# Minibinder substitutions against a CheR family methyltransferase

The target is a CheR family methyltransferase from Clostridia.

Target sequence: MKIWSAACSTGEEPYTISIILQEMLEHPEKWEIEILASDINTEVLKSARIGIYESRAVRDVPPEYLEKYFTRMQDRYLVNLSVRKPVSFKRINLMDQNEMNVVKGCDFIFCRNCLIYFDDESRKSVLDSFYESLNPGGFIFLGHSESVGRFSSAYKVQRIGDTIVYSRPKQYYGEKDLHVNDAQIARYSY

Starting binder: MYEKILEDIQKYIEEHKKNPDERAKFIVIMLFIYHFLEFADKSSGSSKFPPWEFIDEFKKLFKK

Here is the predicted structure of the unmutated complex.
């Protein structure tokens, strides 16, 4: 299982993914979980790799989980080894196709609120690269105000309650699938 | 708030009940994480861990 936190900043997102997976999975040790955490900013990556947070950064974490997954050091909190173990940090410029092409086989991509910094041509390029990085049936999670819509018709669009999610269609070897655009919200691939 | 999210996740679980693989479980967990992360973004521009409200309620969805 491979997850990509594609604008990880100071590391709160990839570490949250790690913690919640450990809490929700019945047998997390049976999974080969890899969390790739990337950002273009090397200073935030340095902070994320260190994994020390001020009390303000963890103030909303329930006390039992704070005690379980962090080590308190006066007014600071260090992320425990069990949380850090599945996470790797890498500098990736989303506009550099050579750097993007290295990332393959993702089951889930989180790219929240990073596309707002790109023009339309760049957003299309980034979304196309994310599509190629996804396994068939993989999902991408965008920020609340972001959409794939006019930038790519290859993604399958689903509504789960009030949430819109985007996925790369599953492969169906030897079968013809009906292909539709996002406006029709019915898509099969391969 | 989270009650609506729980209802939506429950519907997703029921729709995939006939093929309940570990991948469907991961999808539910990722949706759960996504909602926490989105909720944190609305709380301000400060870098911090999200409020993990109702985590015990989400765990109940997998104890059946």
């Amino acid at each position: 299982m491979k997850i990509w936190s594609a604008a990880c900043s100071t590391g709160e997102e990839p570490y949250t993914i790690s913690i919640i997976l450990q809490e929700m999975l019945e047998h997390p040790e049976k999974w080969e979980i890899e969390i790739l955490a990337s950002d273009i900013n090397t200073e935030v990556l340095k902070s994320a790799r260190i994994g020390i947070y001020e009390s303000r950064a963890v103030r909303d974490v329930p006390p039992e989980y704070l005690e379980k997954y962090f080590t308190r050091m006066q007014d600071r909190y260090l992320v425990n080894l069990s949380v850090r173990k599945p996470v790797s940090f890498k500098r990736i410029n989303l506009m550099d196709q050579n750097e993007m092409n290295v990332v393959k086989g993702c089951d889930f991509i989180f790219c929240r609120n990073c596309l707002i910094y790109f023009d339309d041509e760049s957003r299309k390029s980034v979304l196309d690269s994310f599509y190629e990085s996804l396994n068939p049936g993989g999902f991408i999670f965008l920020g609340h105000s972001e959409s794939v819509g006019r930038f790519s018709s290859a993604y399958k669009v689903q509504r789960i309650g009030d949430t819109i999610v985007y996925s790369r269609p599953k492969q169906y070897y030897g079968e013809k699938d009906l292909h539709v655009n996002d406006a029709q919200i019915a898509r099969y691939s391969y | 708030m989270y009650e609506k999210i729980l209802e939506d996740i429950q519907k997703y679980i029921e729709e995939h009940k006939k093929n309940p693989d570990e991948r469907a479980k991961f999808i539910v967990i990722m949706l759960f994480i996504y909602h926490f992360l989105e909720f944190a973004d609305k709380s301000s521009g400060s870098s911090k861990f999200p409020p993990w409200e109702f985590i015990d309620e989400f765990k109940k969805l997998f104890k059946k």

All structures and binding outcomes here are computed rather than measured.

## Helix 2 and its neighbours

The first candidate combines Y12F, E22W, F26M and M30F. Should these be adopted, the target is predicted to be held about equally tightly. Binder Phe30 keeps methionine's hydrophobic contacts with target Ile3, Leu21, Phe108, Phe110 and Phe141, and adds Met1. Binder Trp22 also reaches further, but Met26 loses target Leu21, so gains and losses may cancel. The starting binder remains the working design.

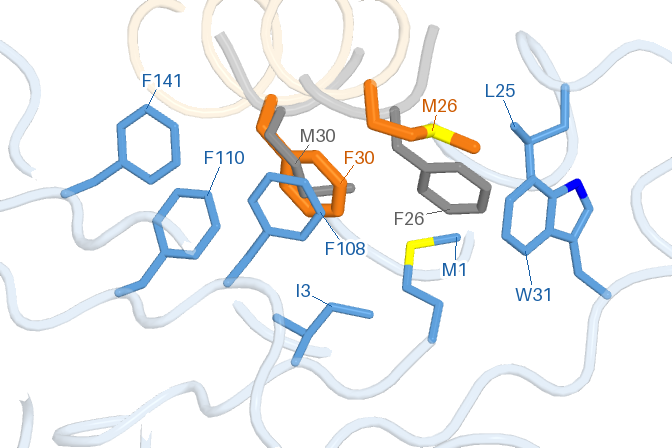
M30F and F26M, with old side chains in gray, new ones in orange, and target residues including Met1, Trp31 and Phe108 in blue. Each close-up shows one of several predicted models, with close polar atoms joined by dashes; the discussion ignores those that don't recur across predictions.

Were the binder to take on M30Y, I55L, K59N and F62M, the expected result would be a loss of binding. No reliable pose emerges, so contacts cannot explain the result. Burying tyrosine's hydroxyl in the hydrophobic pocket around binder position 30 is one possible cost. The set is dropped.

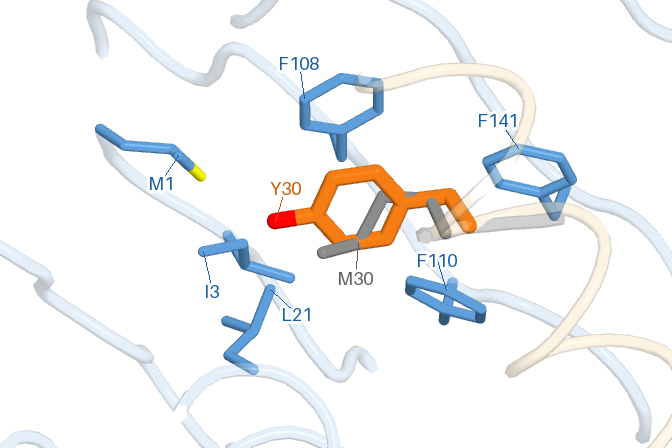
M30Y with target Ile3, Leu21, Phe108, Phe110 and Phe141.

Adding Y34L, D41N, K48R and K59M should make predicted binding weaker. The binder loses salt bridges from Asp41, Lys48 and Lys59 to target Arg112, Asp60 and Glu23, respectively. Binder Leu34 also lacks tyrosine's hydrogen bond to the backbone of target Leu142. Lost polar pairing is a plausible cause, and the working design stays unchanged.

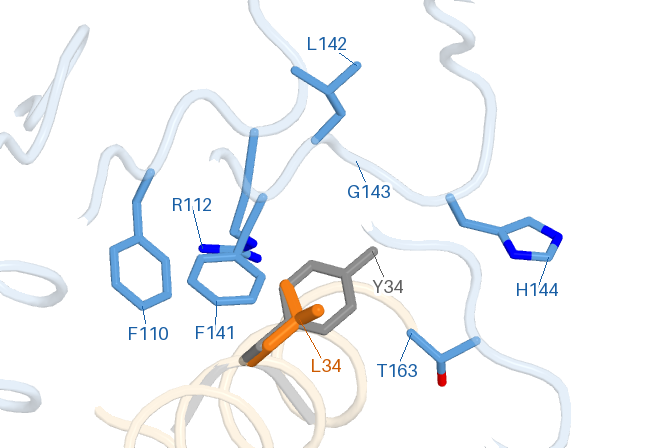
Y34L beside target Arg112, Phe141, Leu142 and Thr163.

The candidate with I29W, L37M, F49W and D56M counts as neutral for modelled binding. In the binder's loop, Trp49 covers the same surface as phenylalanine, including target Tyr15, Tyr53 and Phe70. Binder Trp29 gains target Leu21, while Met37 loses target Phe110 and Met56 gives up a hydrogen bond to target Tyr65. These trades appear to balance, and none is kept.

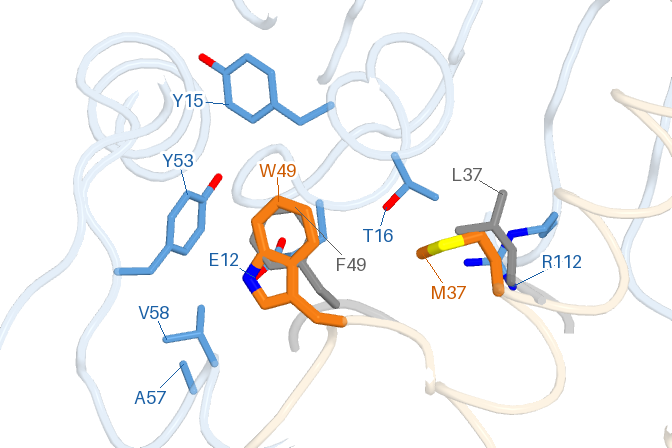
F49W and L37M among target Tyr15, Thr16, Tyr53 and Arg112.

Should D8S, D41E, S47T and I55V be adopted, the computed hold on the target stays about the same. Binder Glu41 preserves the salt bridge to target Arg112 without the hydrogen bond to Asn113, suggesting that charge matters more here. The smaller Ser8 and Val55 shed contacts with target Gly161 and Glu23, respectively, at little apparent cost. The working design stands.

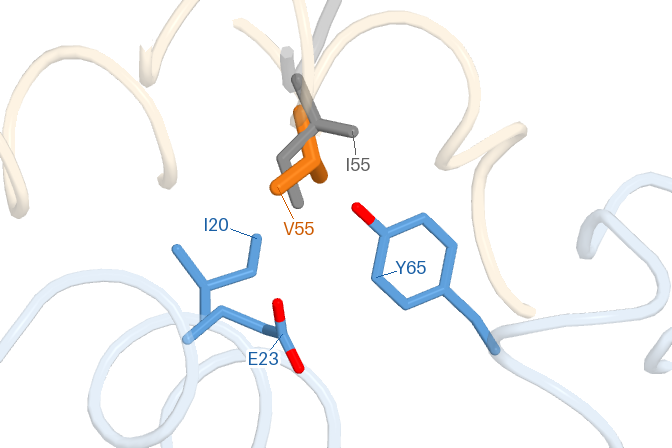
I55V near target Ile20, Glu23 and Tyr65.

## The loop and the adjoining helix face

Were the binder to take on M30A, I33G, D41N and F49E, the result would be a predicted loss of binding. Binder Ala30 and Gly33 give up much of their hydrophobic packing, and glycine may also loosen the helix. Binder Asn41 loses the salt bridge to target Arg112, and Glu49 leaves the target's aromatic patch. Any of these could contribute, and all are discarded.

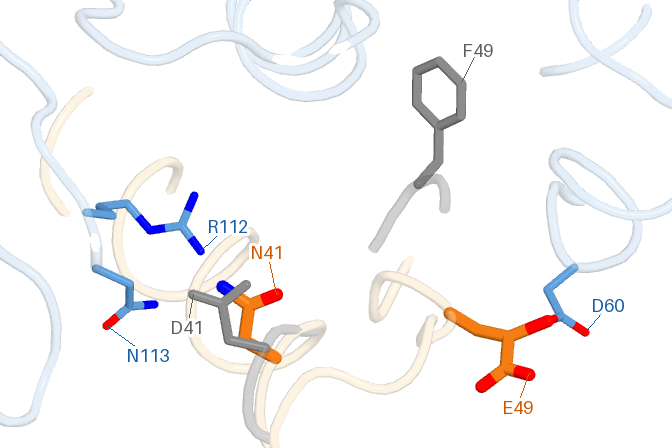
F49E and D41N with target Asp60, Arg112 and Asn113, the old binder overlaid on the new pose.

Adding Y34L, E38A, K48R and P50V is expected to weaken binding. Binder Ala38 loses glutamate's salt bridge to target Arg112 and its hydrogen bond to the His144 backbone. Binder Leu34 retains only target Phe141, and Val50 merely grazes target Thr16. A new salt bridge from binder Arg48 to target Glu12 apparently cannot compensate, so nothing carries forward.

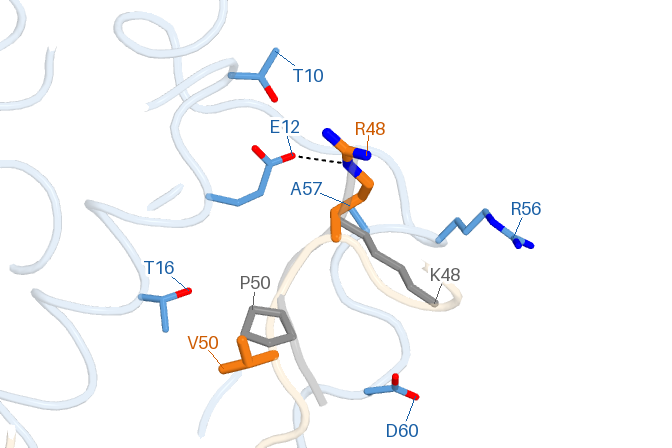
K48R and P50V near target Glu12, Thr16, Ala57 and Asp60.

## Helix 2 against the target's strands

The pair F26L and L37F comes out neutral for predicted binding. Binder Leu26 holds on to target Met1, Trp31 and Phe108 but releases Leu21 and Leu25. Binder Phe37 exchanges target Phe110 for Glu12. Both positions seem to tolerate a different hydrophobic shape. The starting binder is still the working design.

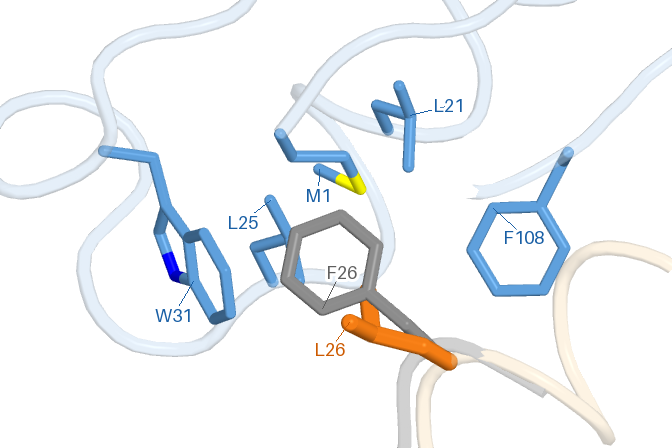
F26L among target Met1, Leu21, Leu25, Trp31 and Phe108.

Should Y12E and L31F be adopted, the target is predicted to be held more tightly. Binder Leu31 touches only target Ile160, whereas Phe31 also reaches Phe139, Phe141 and Val165 on the target's strands. Binder Glu12 lies against target Ile160, as tyrosine does. Broader hydrophobic coverage by the new ring is the likelier explanation, although neither substitution is tested alone. Both enter the working design.

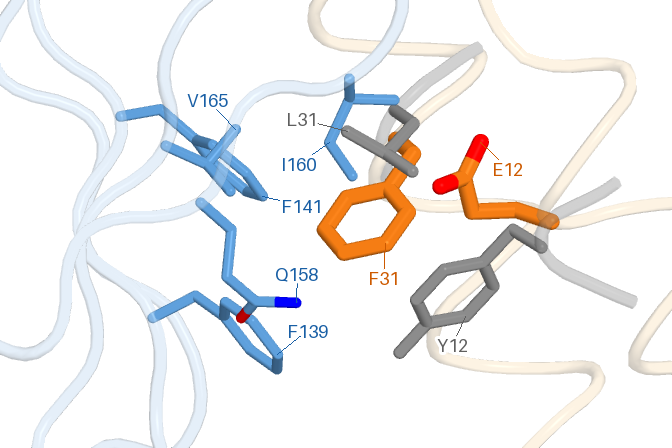
L31F and Y12E beside target Phe139, Phe141, Ile160 and Val165.

Were this binder to take on P20G, F26L, I27F and Y34N, the result would be an improvement in modelled binding. Binder Phe27 keeps target Phe139 and trades Phe108 for Ile160 and Val165, joining binder Phe31 on that surface. Binder Leu26 covers less than phenylalanine, Gly20 makes no lasting contact, and Asn34 retains only target Phe141. The neighbouring rings may outweigh the lost contacts, and the hydrogen bond from binder Tyr34 appears dispensable. All four substitutions join the working design.

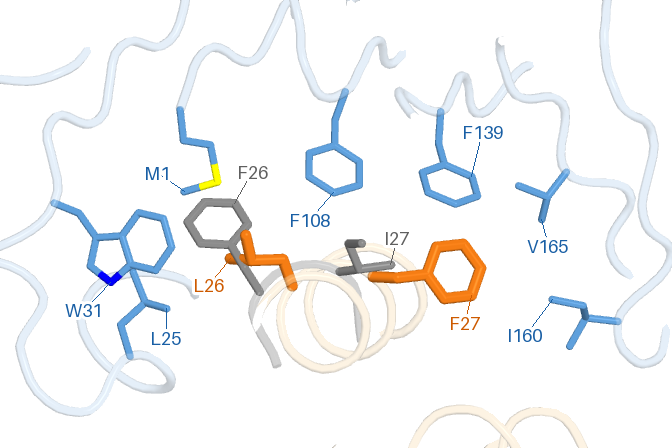
F26L and I27F with target Trp31, Phe108, Phe139, Ile160 and Val165.

## Helix 3 and the charged contacts

Adding K4F, E53F, D56N and F62A should make computed binding far weaker. Binder Phe4 loses lysine's salt bridge to target Asp162, and Ala62 scarcely reaches target Met24. Binder Asn56 keeps the hydrogen bond to target Tyr65, while Phe53 only brushes the target. The losses near the binder's two ends are plausible causes. The candidate is set aside.

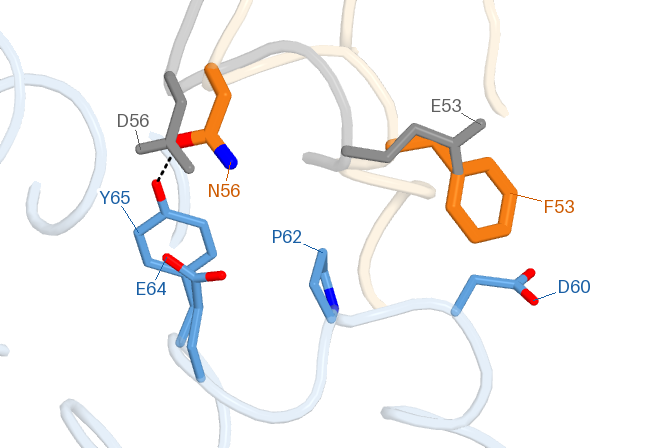
D56N and E53F near target Asp60, Pro62, Glu64 and Tyr65.

The set F31M, L37N, D41L and K59Q amounts to a large setback for predicted binding. Binder Asn37 gains a hydrogen bond to target Glu13 but loses leucine's packing against Thr16 and Phe110. Binder Leu41 and Gln59 cannot form the salt bridges to target Arg112 and Glu23, and Met31 shifts from target Ile160 to Phe141. Poorer packing and lost charge pairing probably add up. None is retained.

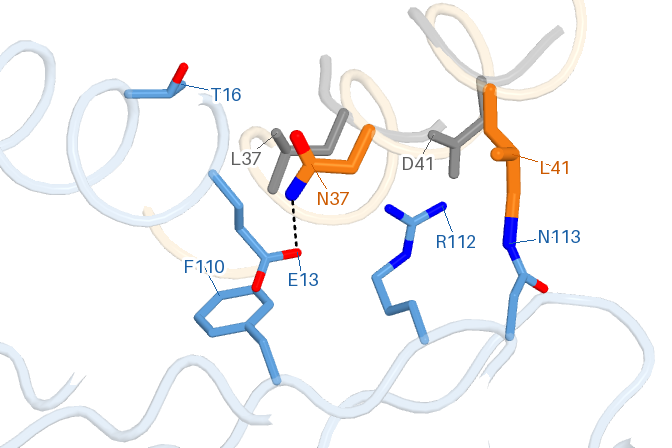
L37N and D41L among target Glu13, Thr16, Phe110, Arg112 and Asn113.

## The loop and the hydrophobic pocket

Should K25Q, L26M, N34L and P50L be adopted, the target is expected to be held much more weakly. Binder Met26 gains target Leu21 and Leu25, and Leu34 still meets target Phe141. In the binder's loop, Leu50 slips from target Thr16 and Lys48 loses a salt bridge to target Asp60. Removing proline may reshape the loop, but the contacts do not explain so large a drop. The working design is unchanged.

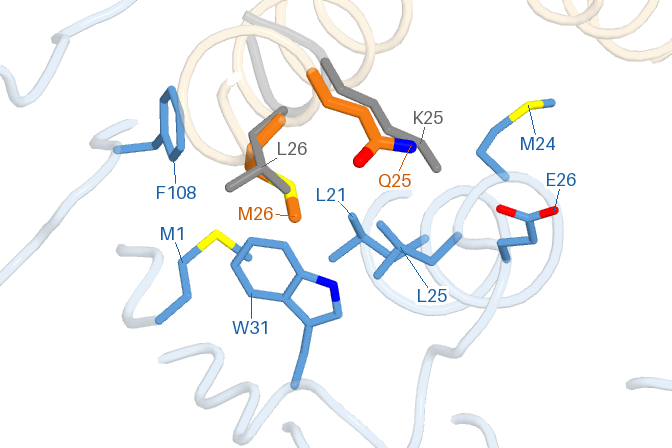
L26M and K25Q with target Leu21, Met24, Leu25, Glu26 and Trp31.

Were the binder to take on F49D and F58S, the predicted result would be a large loss of binding. Binder Asp49 abandons the patch around target Tyr15, Tyr53 and Phe70, along with the backbone hydrogen bond to Ala57. Binder Ser58 still touches target Met24 but offers much less nonpolar surface. An acidic side chain may also suit the vicinity of target Glu12 and Asp60 poorly. Neither substitution is kept.

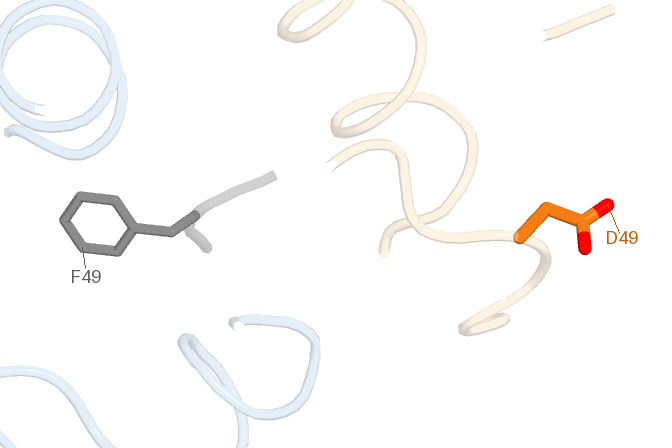
F49D with the old binder overlaid on the new pose and no target residue near enough to draw.

Adding M30F, F49R, I55L and K63F should make modelled binding tighter. Binder Phe30 adds target Met1 to its pocket contacts, Phe63 newly rests on target Met24, and Leu55 retains only target Tyr65. Binder Arg49 leaves the aromatic patch and just skims target Asp60, so losing that patch need not be costly. Its positive charge may suit this acidic area better than glutamate or aspartate. M30F also appears in a neutral candidate, so it cannot take sole credit. All four are carried forward.

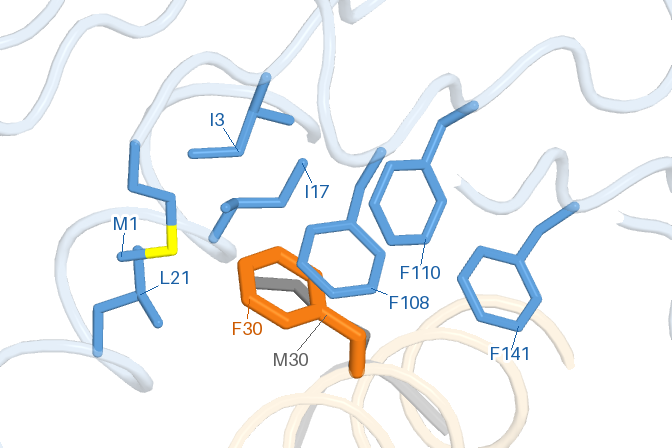
M30F among target Met1, Ile3, Leu21, Phe108, Phe110 and Phe141.

## The whole interface

The best design overall carries Y12E, P20G, F26L, I27F, M30F, L31F, Y34N, F49R, I55L and K63F. It is predicted to bind far better than the starting binder, with a confidently modelled interface.

Final binder: MYEKILEDIQKEIEEHKKNGDERAKLFVIFFFINHFLEFADKSSGSSKRPPWEFLDEFKKLFFK

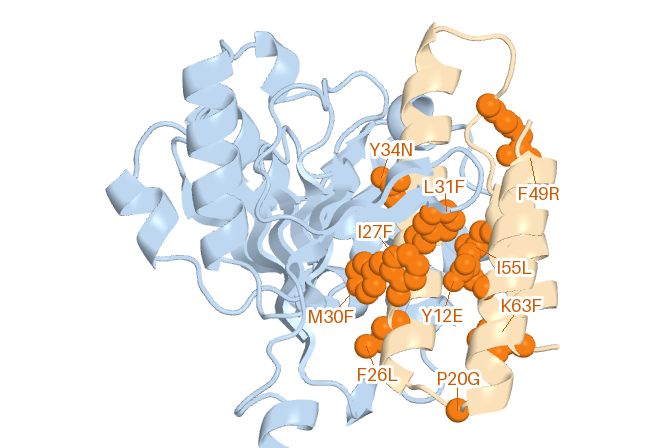
The final complex, with the target in pale blue, the binder in pale orange and side chains that differ from the start as orange spheres.

The predictions favor a broad hydrophobic face on binder helix 2. Phenylalanines at positions 27 and 31 cover target Ile160 and Val165, while phenylalanine or methionine at 30 fills the pocket by target Phe108 and Phe110. Binder Ile33 and a bulky nonpolar residue at 37 extend this face. On helix 3, binder Trp52 lies against target Ile19 and Tyr65, and phenylalanines at 58, 62 and 63 surround target Met24.

Around that core, the predictions favor an acid at binder position 41 for target Arg112, and lysines at 4 and 59 for target Asp162 and Glu23. Binder positions 34 and 49 need not be aromatic.

Because the substitutions come in groups, individual penalties are inferred. The predictions argue against small or polar residues at binder positions 30, 33, 37, 58 and 62, uncharged residues at 4, 41 and 59, leucine at 34, an acid at 49, and replacing Pro50 with valine or leucine.